# Antibody variants against a Thiocapsa Tat pathway signal sequence domain protein

The target was a Tat pathway signal sequence domain protein from Thiocapsa.

Target sequence: MNHRNLMQALLLLSIGTFTGIGSAQEIKLELNKMEPQPETKACRAYLVFDNSAGPAIEALQLDLILFDQAGVIVRRLAVDTAPLRAAKTTVKLFDIPVLDCADIRRILINEVLECRDAEGPQTDCIERLTLSTRAETQLVK

Starting antibody Fv, numbered sequentially along each chain: VH: QVQLVQSGAEVKKPGASVKVSCKAFGYTFTDSQLHWVRQAPGQGLEWVGWIIPPWWLRNYAQKFQGRVTMTRDTSISTAYMELSRLRSDDTAVYYCARLDNKKSAFDIWGQGTMVTVSS VL: DIQMTQSPSSVSASVGDRVTIACRASESIDKDLNWYQQRPGKAPQLLIYAADKLESGVPSRFSGSGSGTDFTLTINSLQPEDFATYYCQQRDSEPLTFGGGTKLEIK

Predicted complex (target, then binder):
């Protein structure tokens, strides 16, 4: 083998490796705060979406299941969280009416009901979501 | 004048779906919660669920979970309720109603949409 | 779920009478209680909100009272247009629930 063939093999390996990684398009979703709204008896949830790694999200509808402190389901919500611009962190806040924040131990993203990015409908968006929380309320999938 | 105008009566067979529309006039559609309430013939009122702005959260009564979907089209100030896998006991008048946030009450109701489910 | 119990289920009365309709919640709902009037073949209409506040355009012969679990709708000097079904409704917790209704009939 000559030196040109070795250099071409190394270049192809590097290109192939980076191409394979570039198809994963993570969306970081953080439950940042749960804030009581006593005048309306609502709970305000602050969701922080970090869309730094992937394309703009034109539709992202989540099926959320809320569990109380005893682990019993108290709410099931569908929420529209788009648009999410590419290369941007976006804060979405939602008032959940007639619910005390202290009664919500866990929020499960049960299903992604709709997901569409700049390339059209997508079926892998539950896998794209990486979850975290800064609140005492858990956020899981 | 503030009002909610609903789509016309529907006759459906068991197992079908129905989609009822509710068009808002005279107020900012994106500022208020919209609820759906039904009433079987000769019966009382039963809450179905709500859809609320700005992020269009939806919550449904447990008995409708998995069969009801509430949506909207903000460009025409219209809300929709779709009920699937219809049964004869879904026969009812379906109302949309606006929640006034300060009153915590349904201050405006649509005229109702009769949905009849019969084989 | 909060159960709302109305009594009586029906009442017969004459024009000019004073009528009282009761609504009881299965647990305290503070003042998160509304009253609706439904005439035959029509949608419900808001009468009273927050237990005792009269909706705009509702005649002053209607009044509400109560807090906690026991609530009352009172109609003074009954008029012909008041013959309808009346529903209480709580919004203290979800699911939102209505009383079974009280039908007010002409005697």
């Amino acid at each position: 083998m000559n030196h040109r063939n070795l250099m071409q093999a190394l270049l192809l390996l590097s290109i192939g490796t980076f191409t394979g990684i570039g198809s994963a398009q993570e969306i970081k979703l953080e439950l940042n705060k749960m804030e009581p709204q006593p005048e309306t008896k609502a709970c305000r949830a602050y969701l922080v979406f970090d869309n730094s790694a992937g394309p703009a999200i034109e539709a992202l509808q989540l099926d959320l299941i809320l569990f109380d402190q005893a682990g019993v389901i108290v709410r099931r919500l569908a929420v529209d969280t788009a648009p999410l611009r590419a290369a941007k962190t976006t804060v979405k806040l939602f008032d959940i009416p007639v619910l005390d924040c202290a009664d919500i131990r866990r929020i499960l993203i049960n299903e992604v009901l709709e997901c569409r990015d700049a390339e059209g409908p997508q079926t892998d968006c539950i896998e794209r979501l990486t979850l975290s929380t800064r609140a005492e309320t858990q956020l899981v999938k | 004048q503030v009002q909610l105008v609903q789509s016309g009566a529907e006759v459906k067979k068991p197992g079908a779906s129905v989609k009822v529309s509710c068009k808002a006039f005279g107020y900012t559609f994106t500022d208020s919660q919209l609820h759906w309430v039904r009433q079987a013939p000769g019966q009382g009122l039963e809450w179905v669920g709500w859809i609320i702005p700005p992020w269009w959260l939806r919550n449904y009564a447990q008995k409708f979970q998995g069969r009801v979907t509430m949506t909207r089209d903000t460009s025409i100030s219209t809300a929709y309720m779709e009920l699937s896998r219809l049964r004869s006991d879904d026969t009812a008048v379906y109302y949309c109603a606006r929640l006034d946030n300060k009153k915590s009450a349904f201050d405006i109701w649509g005229q109702g949409t009769m949905v009849t489910v019969s084989s | 779920d909060i159960q709302m119990t109305q009594s009586p289920s029906s009442v017969s009365a004459s024009v000019g009478d004073r009528v009282t309709i009761a609504c009881r919640a299965s647990e305290s709902i503070d003042k998160d209680l509304n009253w609706y009037q439904q005439r035959p073949g029509k949608a419900p209409q808001l009468l009273i909100y927050a237990a005792d506040k009269l909706e705009s355009g509702v005649p002053s012969r209607f009044s509400g009272s109560g807090s906690g679990t026991d609530f009352t709708l009172t109609i003074n000097s009954l008029q012909p247009e008041d013959f309808a079904t009346y529903y209480c409704q709580q919004r203290d917790s979800e699911p939102l629930t209505f009383g079974g209704g009280t039908k007010l009939e002409i005697k």

All structures, and all judgments of whether a swap helped, hurt or preserved binding, were computed rather than measured.

## CDR-H2 beside the target's strand

The first variant, H:Arg58Val, had a far poorer predicted interface than the starting design (H: and L: mark the antibody's heavy and light chains; target residues have no prefix). The arginine had packed against Ala78, paired backbones with it and formed a salt bridge to Asp80. The valine variant could not be placed reliably, but a short, neutral side chain presumably lacked the reach and charge for this site. The starting sequence remained the working design.

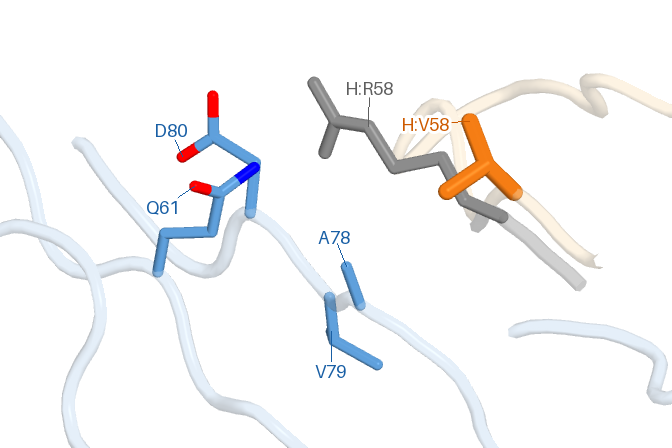
H:Arg58Val near Gln61, Ala78 and Asp80, with the old side chain gray, the new one orange and target residues blue. These views use one predicted model apiece and draw its polar contacts as dashes; the text goes by what most predictions agree on, which may be fewer bonds.

## CDR-L3 and its surroundings

L:Arg91Met was classed as sharply reducing predicted affinity. The arginine had only grazed Pro97 and Val98, and the methionine variant gave no dependable structure, so the contacts did not explain so large a loss.

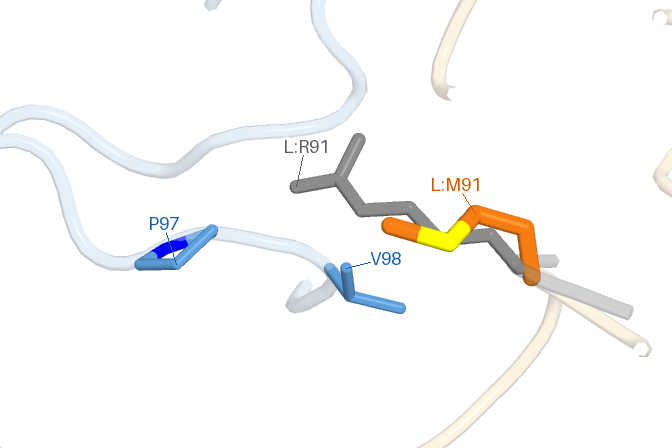
L:Arg91Met beside Pro97 and Val98.

The computed outcome for L:Glu94Asp, set against the working design, was a loss. Glutamate had rested against Arg75 and Val98 and made a salt bridge to Arg75. Aspartate kept the charge but was one methylene shorter, so reach may have mattered, although its position was too uncertain to confirm this.

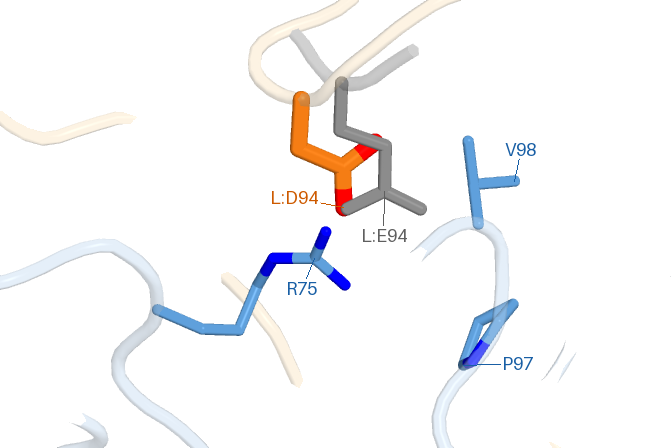
L:Glu94Asp with Arg75, Pro97 and Val98.

L:Arg91Tyr deserved a look because it improved predicted binding, and it entered the working design. Tyrosine brushed Lys41 and Val98, where arginine had brushed Pro97 and Val98. Removing a positive charge near Lys41 could not be the whole explanation, since methionine had done that too. Perhaps the rigid ring supported the loop better.

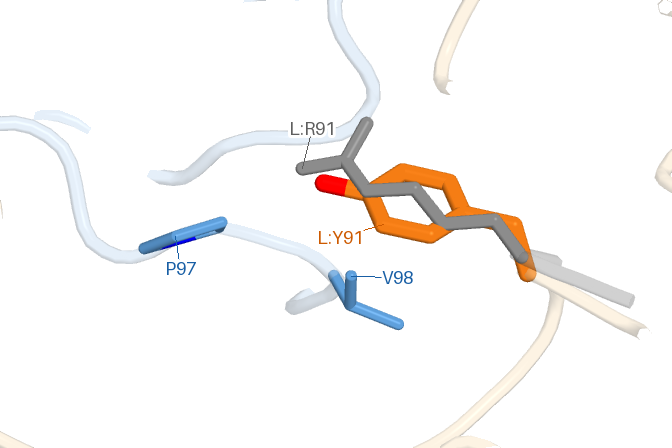
L:Arg91Tyr beside Pro97 and Val98.

The L:Asp92Ser variant was expected to bind about as well as the working design, and it was not kept. A salt bridge to Lys41 gave way to a glancing contact with Val98. That ion pair apparently contributed little, as can happen when water competes well for both charges.

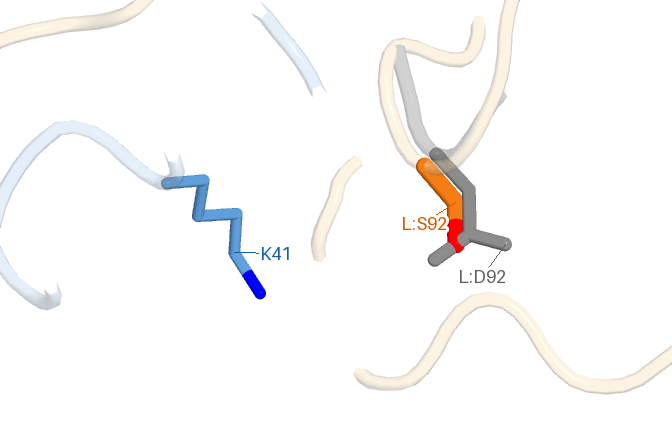
L:Asp92Ser near Lys41.

Relative to the working design, H:Asn59Tyr in CDR-H2 together with L:Ser93Ile in CDR-L3 greatly weakened the modelled association. The asparagine had leaned on Leu77, while the serine had scarcely reached Val98. The bulkier replacements may have crowded the interface, but no trustworthy complex emerged, and neither swap could be blamed alone.

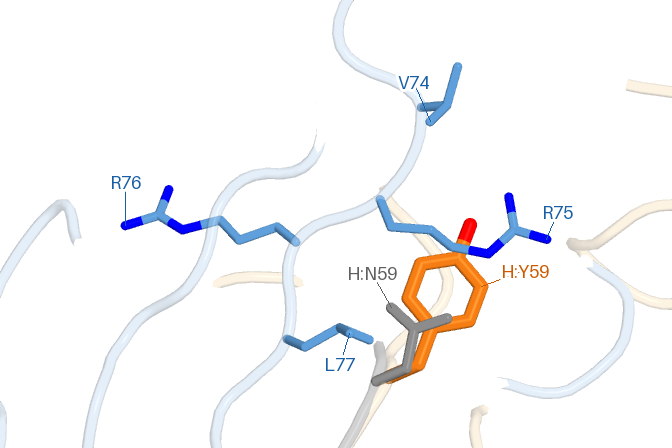
H:Asn59Tyr alongside Arg75, Arg76 and Leu77.

## CDR-H2 across the target's strands

With H:Trp55Tyr, the predicted interface was better than the working design's, and the swap was kept. Tyrosine preserved the backbone hydrogen bond with Asp80 and the packing against Phe94, but gave up tryptophan's contact with Lys92 and its hydrogen bond to the Leu93 backbone. H:Trp56 now met Gln61, while H:Leu57 left Ile96 and both H:Arg58 and H:Arg72 lost their salt bridges to Asp80. These changes did not readily explain a gain; the smaller ring may simply have fitted more easily.

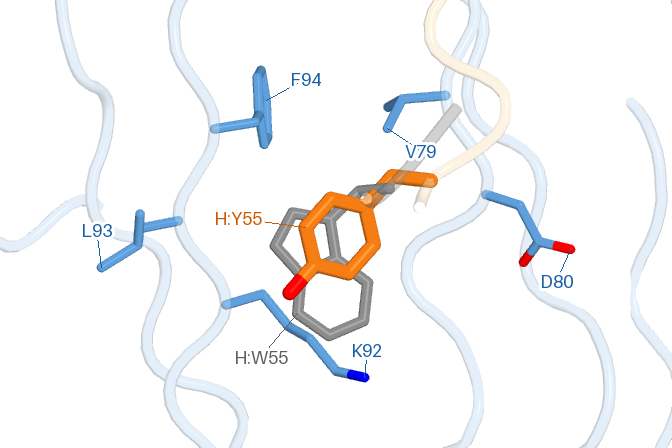
H:Trp55Tyr among Asp80, Lys92, Leu93 and Phe94.

H:Trp56Gly was predicted to be affinity-enhancing and was carried forward. The indole's packing against Gln61 disappeared, and glycine merely skimmed Ala78, Val79 and Asp80. Its neighbours, however, recovered contacts: H:Tyr55 reached Lys92, H:Leu57 met Ile96, and H:Arg58 regained its salt bridge to Asp80. Less bulk, or glycine's backbone freedom, plausibly let the loop settle against the strand.

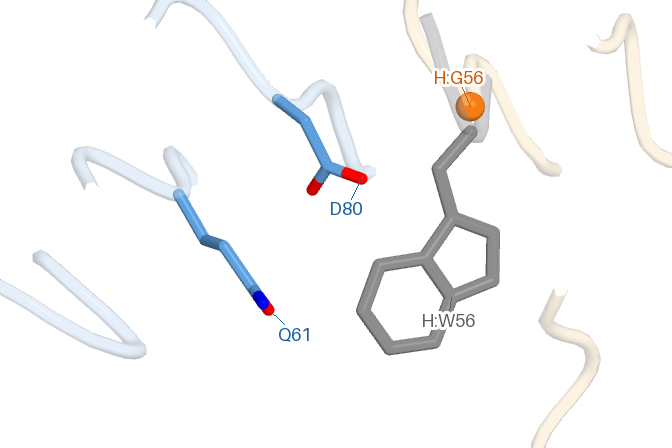
H:Trp56Gly near Gln61 and Asp80.

For H:Trp50Val combined with H:Asn59Asp, the predicted outcome was a gain over the working design, and both were adopted. Tryptophan had lain against Leu77 and Pro97, whereas valine made no lasting target contact. Aspartate retained asparagine's contact with Leu77 and added packing and a salt bridge with Arg75.

Nearby, H:Tyr55 traded Lys92 for Val79 and gained a hydrogen bond to the Asp95 backbone, while H:Gln33 left Pro97 and H:Leu57 left Val79. A second acid at Arg75 made chemical sense, but the room freed by valine could also have helped, and the two effects were not separated.

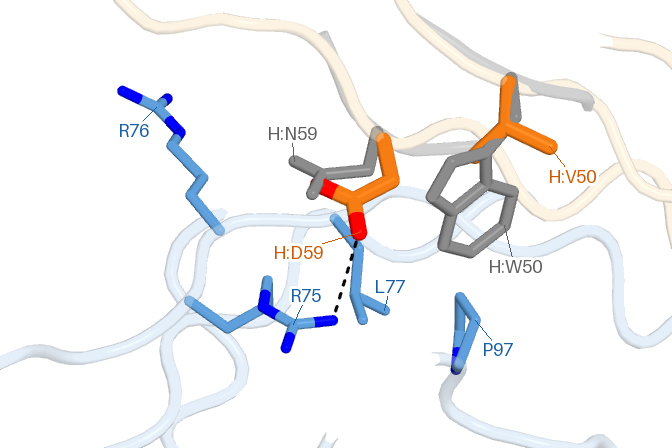
H:Trp50Val and H:Asn59Asp with Arg75, Leu77 and Pro97.

## CDR-H3 at the helix edge

H:Ser104Ile was notable for leaving predicted binding about where it was, and serine stayed. Serine had contacted Lys41, and isoleucine covered Thr40 as well. L:Asp92 gained a salt bridge to Lys41, but H:Asn101 lost its packing against Thr40, as did L:Tyr91 against Val98. The larger side chain seemed mainly to redistribute contacts.

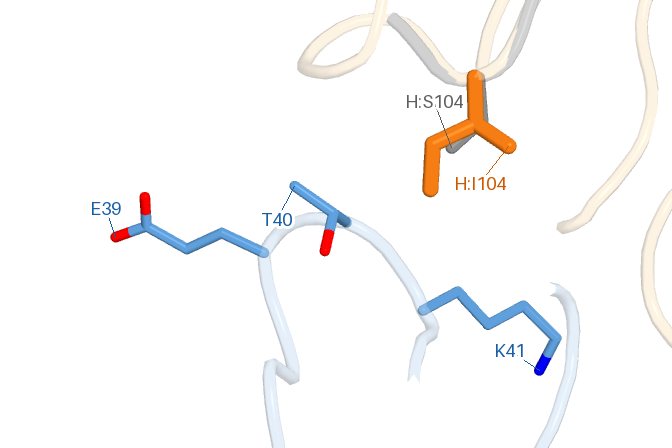
H:Ser104Ile beside Glu39, Thr40 and Lys41.

## CDR-H2 around Asp80, Phe94 and Pro97

The H:Tyr55Phe variant was expected to bind more weakly than the working design. Phenylalanine kept the Asp80 backbone bond and the Phe94 contact, but packed against Leu93 instead of Val79 and made no hydrogen bond to Asp95. H:Leu57 picked up Val79, and H:Arg58 lost a hydrogen bond to Gln61. The tyrosine hydroxyl had probably anchored the ring to the target's backbone.

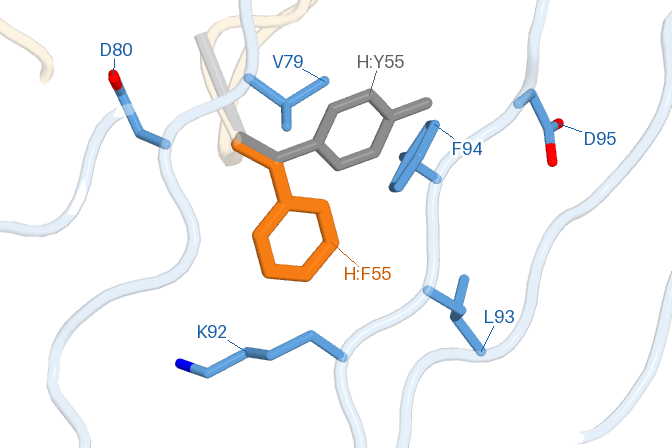
H:Tyr55Phe among Val79, Leu93, Phe94 and Asp95.

Compared with the working design, H:Arg58Tyr severely weakened the computed association. Backbone pairing with Ala78 survived, and the ring lay against Ala78 and Asp80, but the Gln61 hydrogen bond vanished and the Asp80 salt bridge became an ordinary hydrogen bond. The backbone bond to Asp80 shifted from H:Tyr55 to H:Gly56, Val79 passed from H:Tyr55 to H:Leu57, and H:Asp59 stopped packing against Arg75. Together with the valine result, this suggested a need for a long, positive side chain.

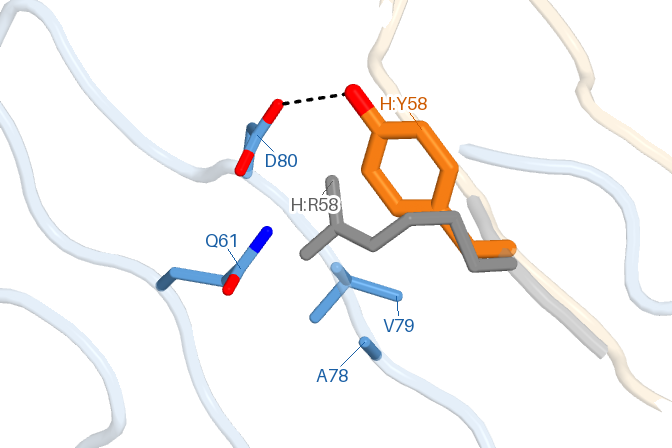
H:Arg58Tyr near Gln61, Ala78 and Asp80.

The modelled interface for H:Leu57Ile was far worse than the working design's. Leucine had nestled among Leu77, Phe94 and Pro97; isoleucine held only Phe94 of these and picked up Val79. H:Tyr55 exchanged Val79 for Lys92 and lost its Asp95 bond. New contacts from H:Ile52 to Asp95 and from H:Ser104 to the Glu39 backbone did not compensate. With size unchanged, branching closer to the backbone was the likely problem.

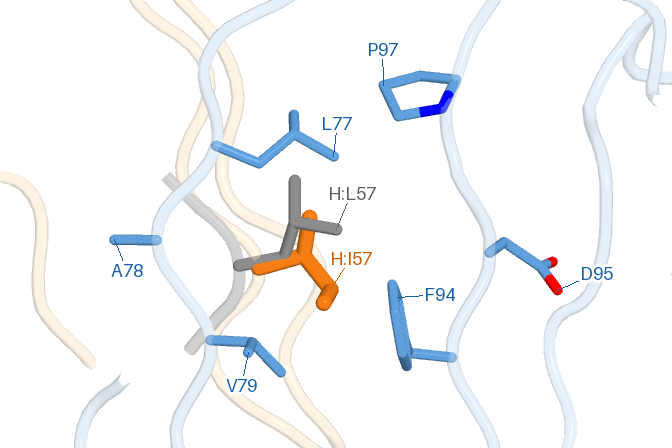
H:Leu57Ile among Leu77, Val79, Phe94 and Pro97.

H:Ile52Leu came out as strongly affinity-reducing in the prediction. Isoleucine had sat against Pro97, whereas leucine only grazed Pro97 and Asp95. L:Asp92 gained its Lys41 salt bridge, to no avail. Here too shape appeared to matter beyond hydrophobicity, though this site preferred the opposite isomer.

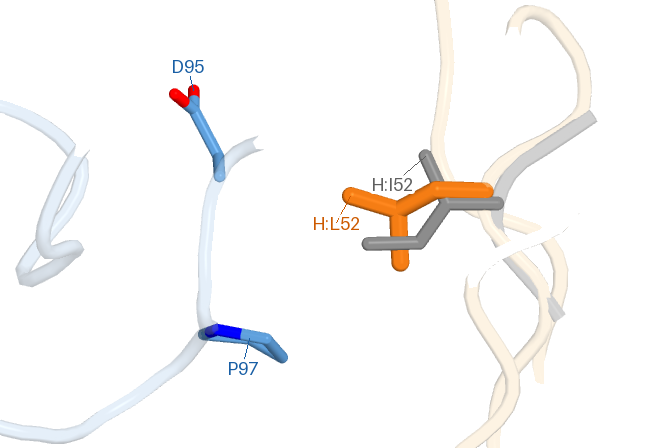
H:Ile52Leu beside Asp95 and Pro97.

Against the working design, H:Leu57Ala brought a large predicted loss. Alanine still met Phe94 but no longer packed against Leu77 or Pro97. H:Tyr55 again moved from Val79 to Lys92 and lost its Asp95 bond, while H:Ile52 gained Asp95 and L:Asp92 paired with Lys41. Both replacements suggested that leucine filled the hydrophobic patch and helped position the nearby tyrosine.

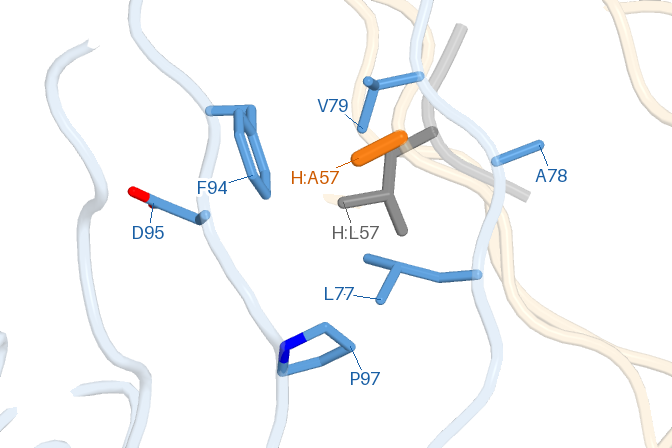
H:Leu57Ala among Leu77, Phe94 and Pro97.

H:Arg58Leu, paired with H:Asn101Ser in CDR-H3, merited attention because it badly impaired predicted binding. Arginine had engaged Gln61, Ala78 and Asp80, and asparagine had rested on Thr40. No reliable arrangement was found for the pair. The loss agreed with the other swaps of H:Arg58, but a contribution from the serine could not be excluded.

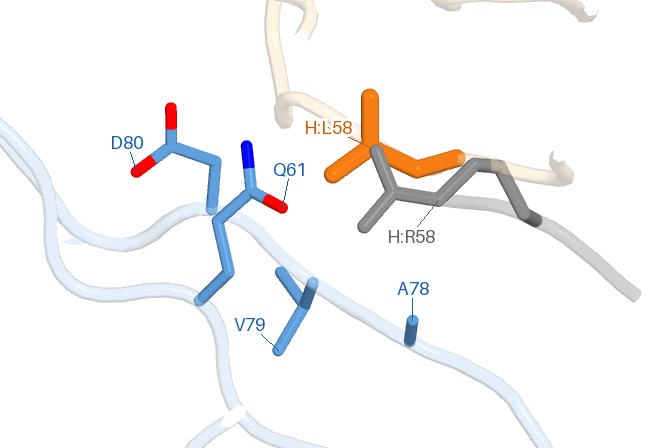
H:Arg58Leu near Gln61, Ala78 and Asp80.

## The whole interface

The best design carried H:Trp50Val, H:Trp55Tyr, H:Trp56Gly, H:Asn59Asp and L:Arg91Tyr. It was predicted to bind far better than the start, with a confidently modelled interface.

Final sequence: VH: QVQLVQSGAEVKKPGASVKVSCKAFGYTFTDSQLHWVRQAPGQGLEWVGVIIPPYGLRDYAQKFQGRVTMTRDTSISTAYMELSRLRSDDTAVYYCARLDNKKSAFDIWGQGTMVTVSS VL: DIQMTQSPSSVSASVGDRVTIACRASESIDKDLNWYQQRPGKAPQLLIYAADKLESGVPSRFSGSGSGTDFTLTINSLQPEDFATYYCQQYDSEPLTFGGGTKLEIK

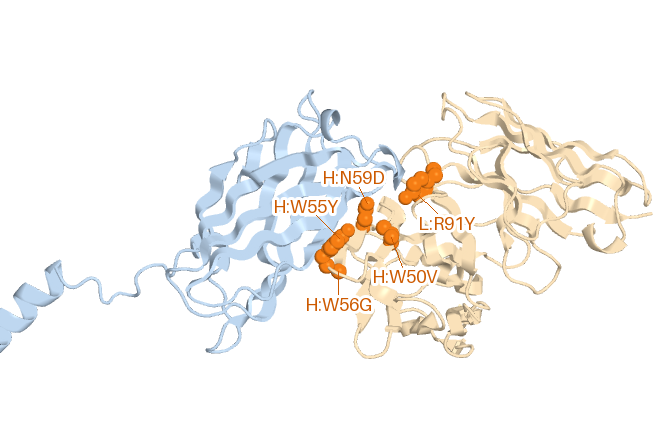
The final complex, with the target pale blue, the antibody pale orange and side chains that differ from the start as orange spheres.

The predictions favored a CDR-H2 that paired its backbone with Ala78 and Asp80 and presented precisely shaped side chains: H:Ile52 on Pro97, H:Leu57 among Leu77, Phe94 and Pro97, and H:Tyr55 against Val79 and Phe94, hydrogen-bonded to the Asp95 backbone. Glycine suited H:56 better than tryptophan.

Around this core they favored complementary charges: H:Arg58 at Asp80, and L:Glu94 at Arg75, joined by H:Asp59, which was tested only alongside H:Val50. Tyrosine was preferred at L:91, where it ultimately packed against Lys41 and Val98. Salt bridges from H:Arg72 to Asp80, H:Lys102 to Glu39 and L:Asp32 to Lys41 were present but untested, while L:92 and H:104 each tolerated the swap tried.

The predictions argued against neutral replacements for H:Arg58, shortening L:Glu94 or H:Leu57, methionine at L:91, removing the H:Tyr55 hydroxyl, and treating leucine and isoleucine as interchangeable at H:52 or H:57.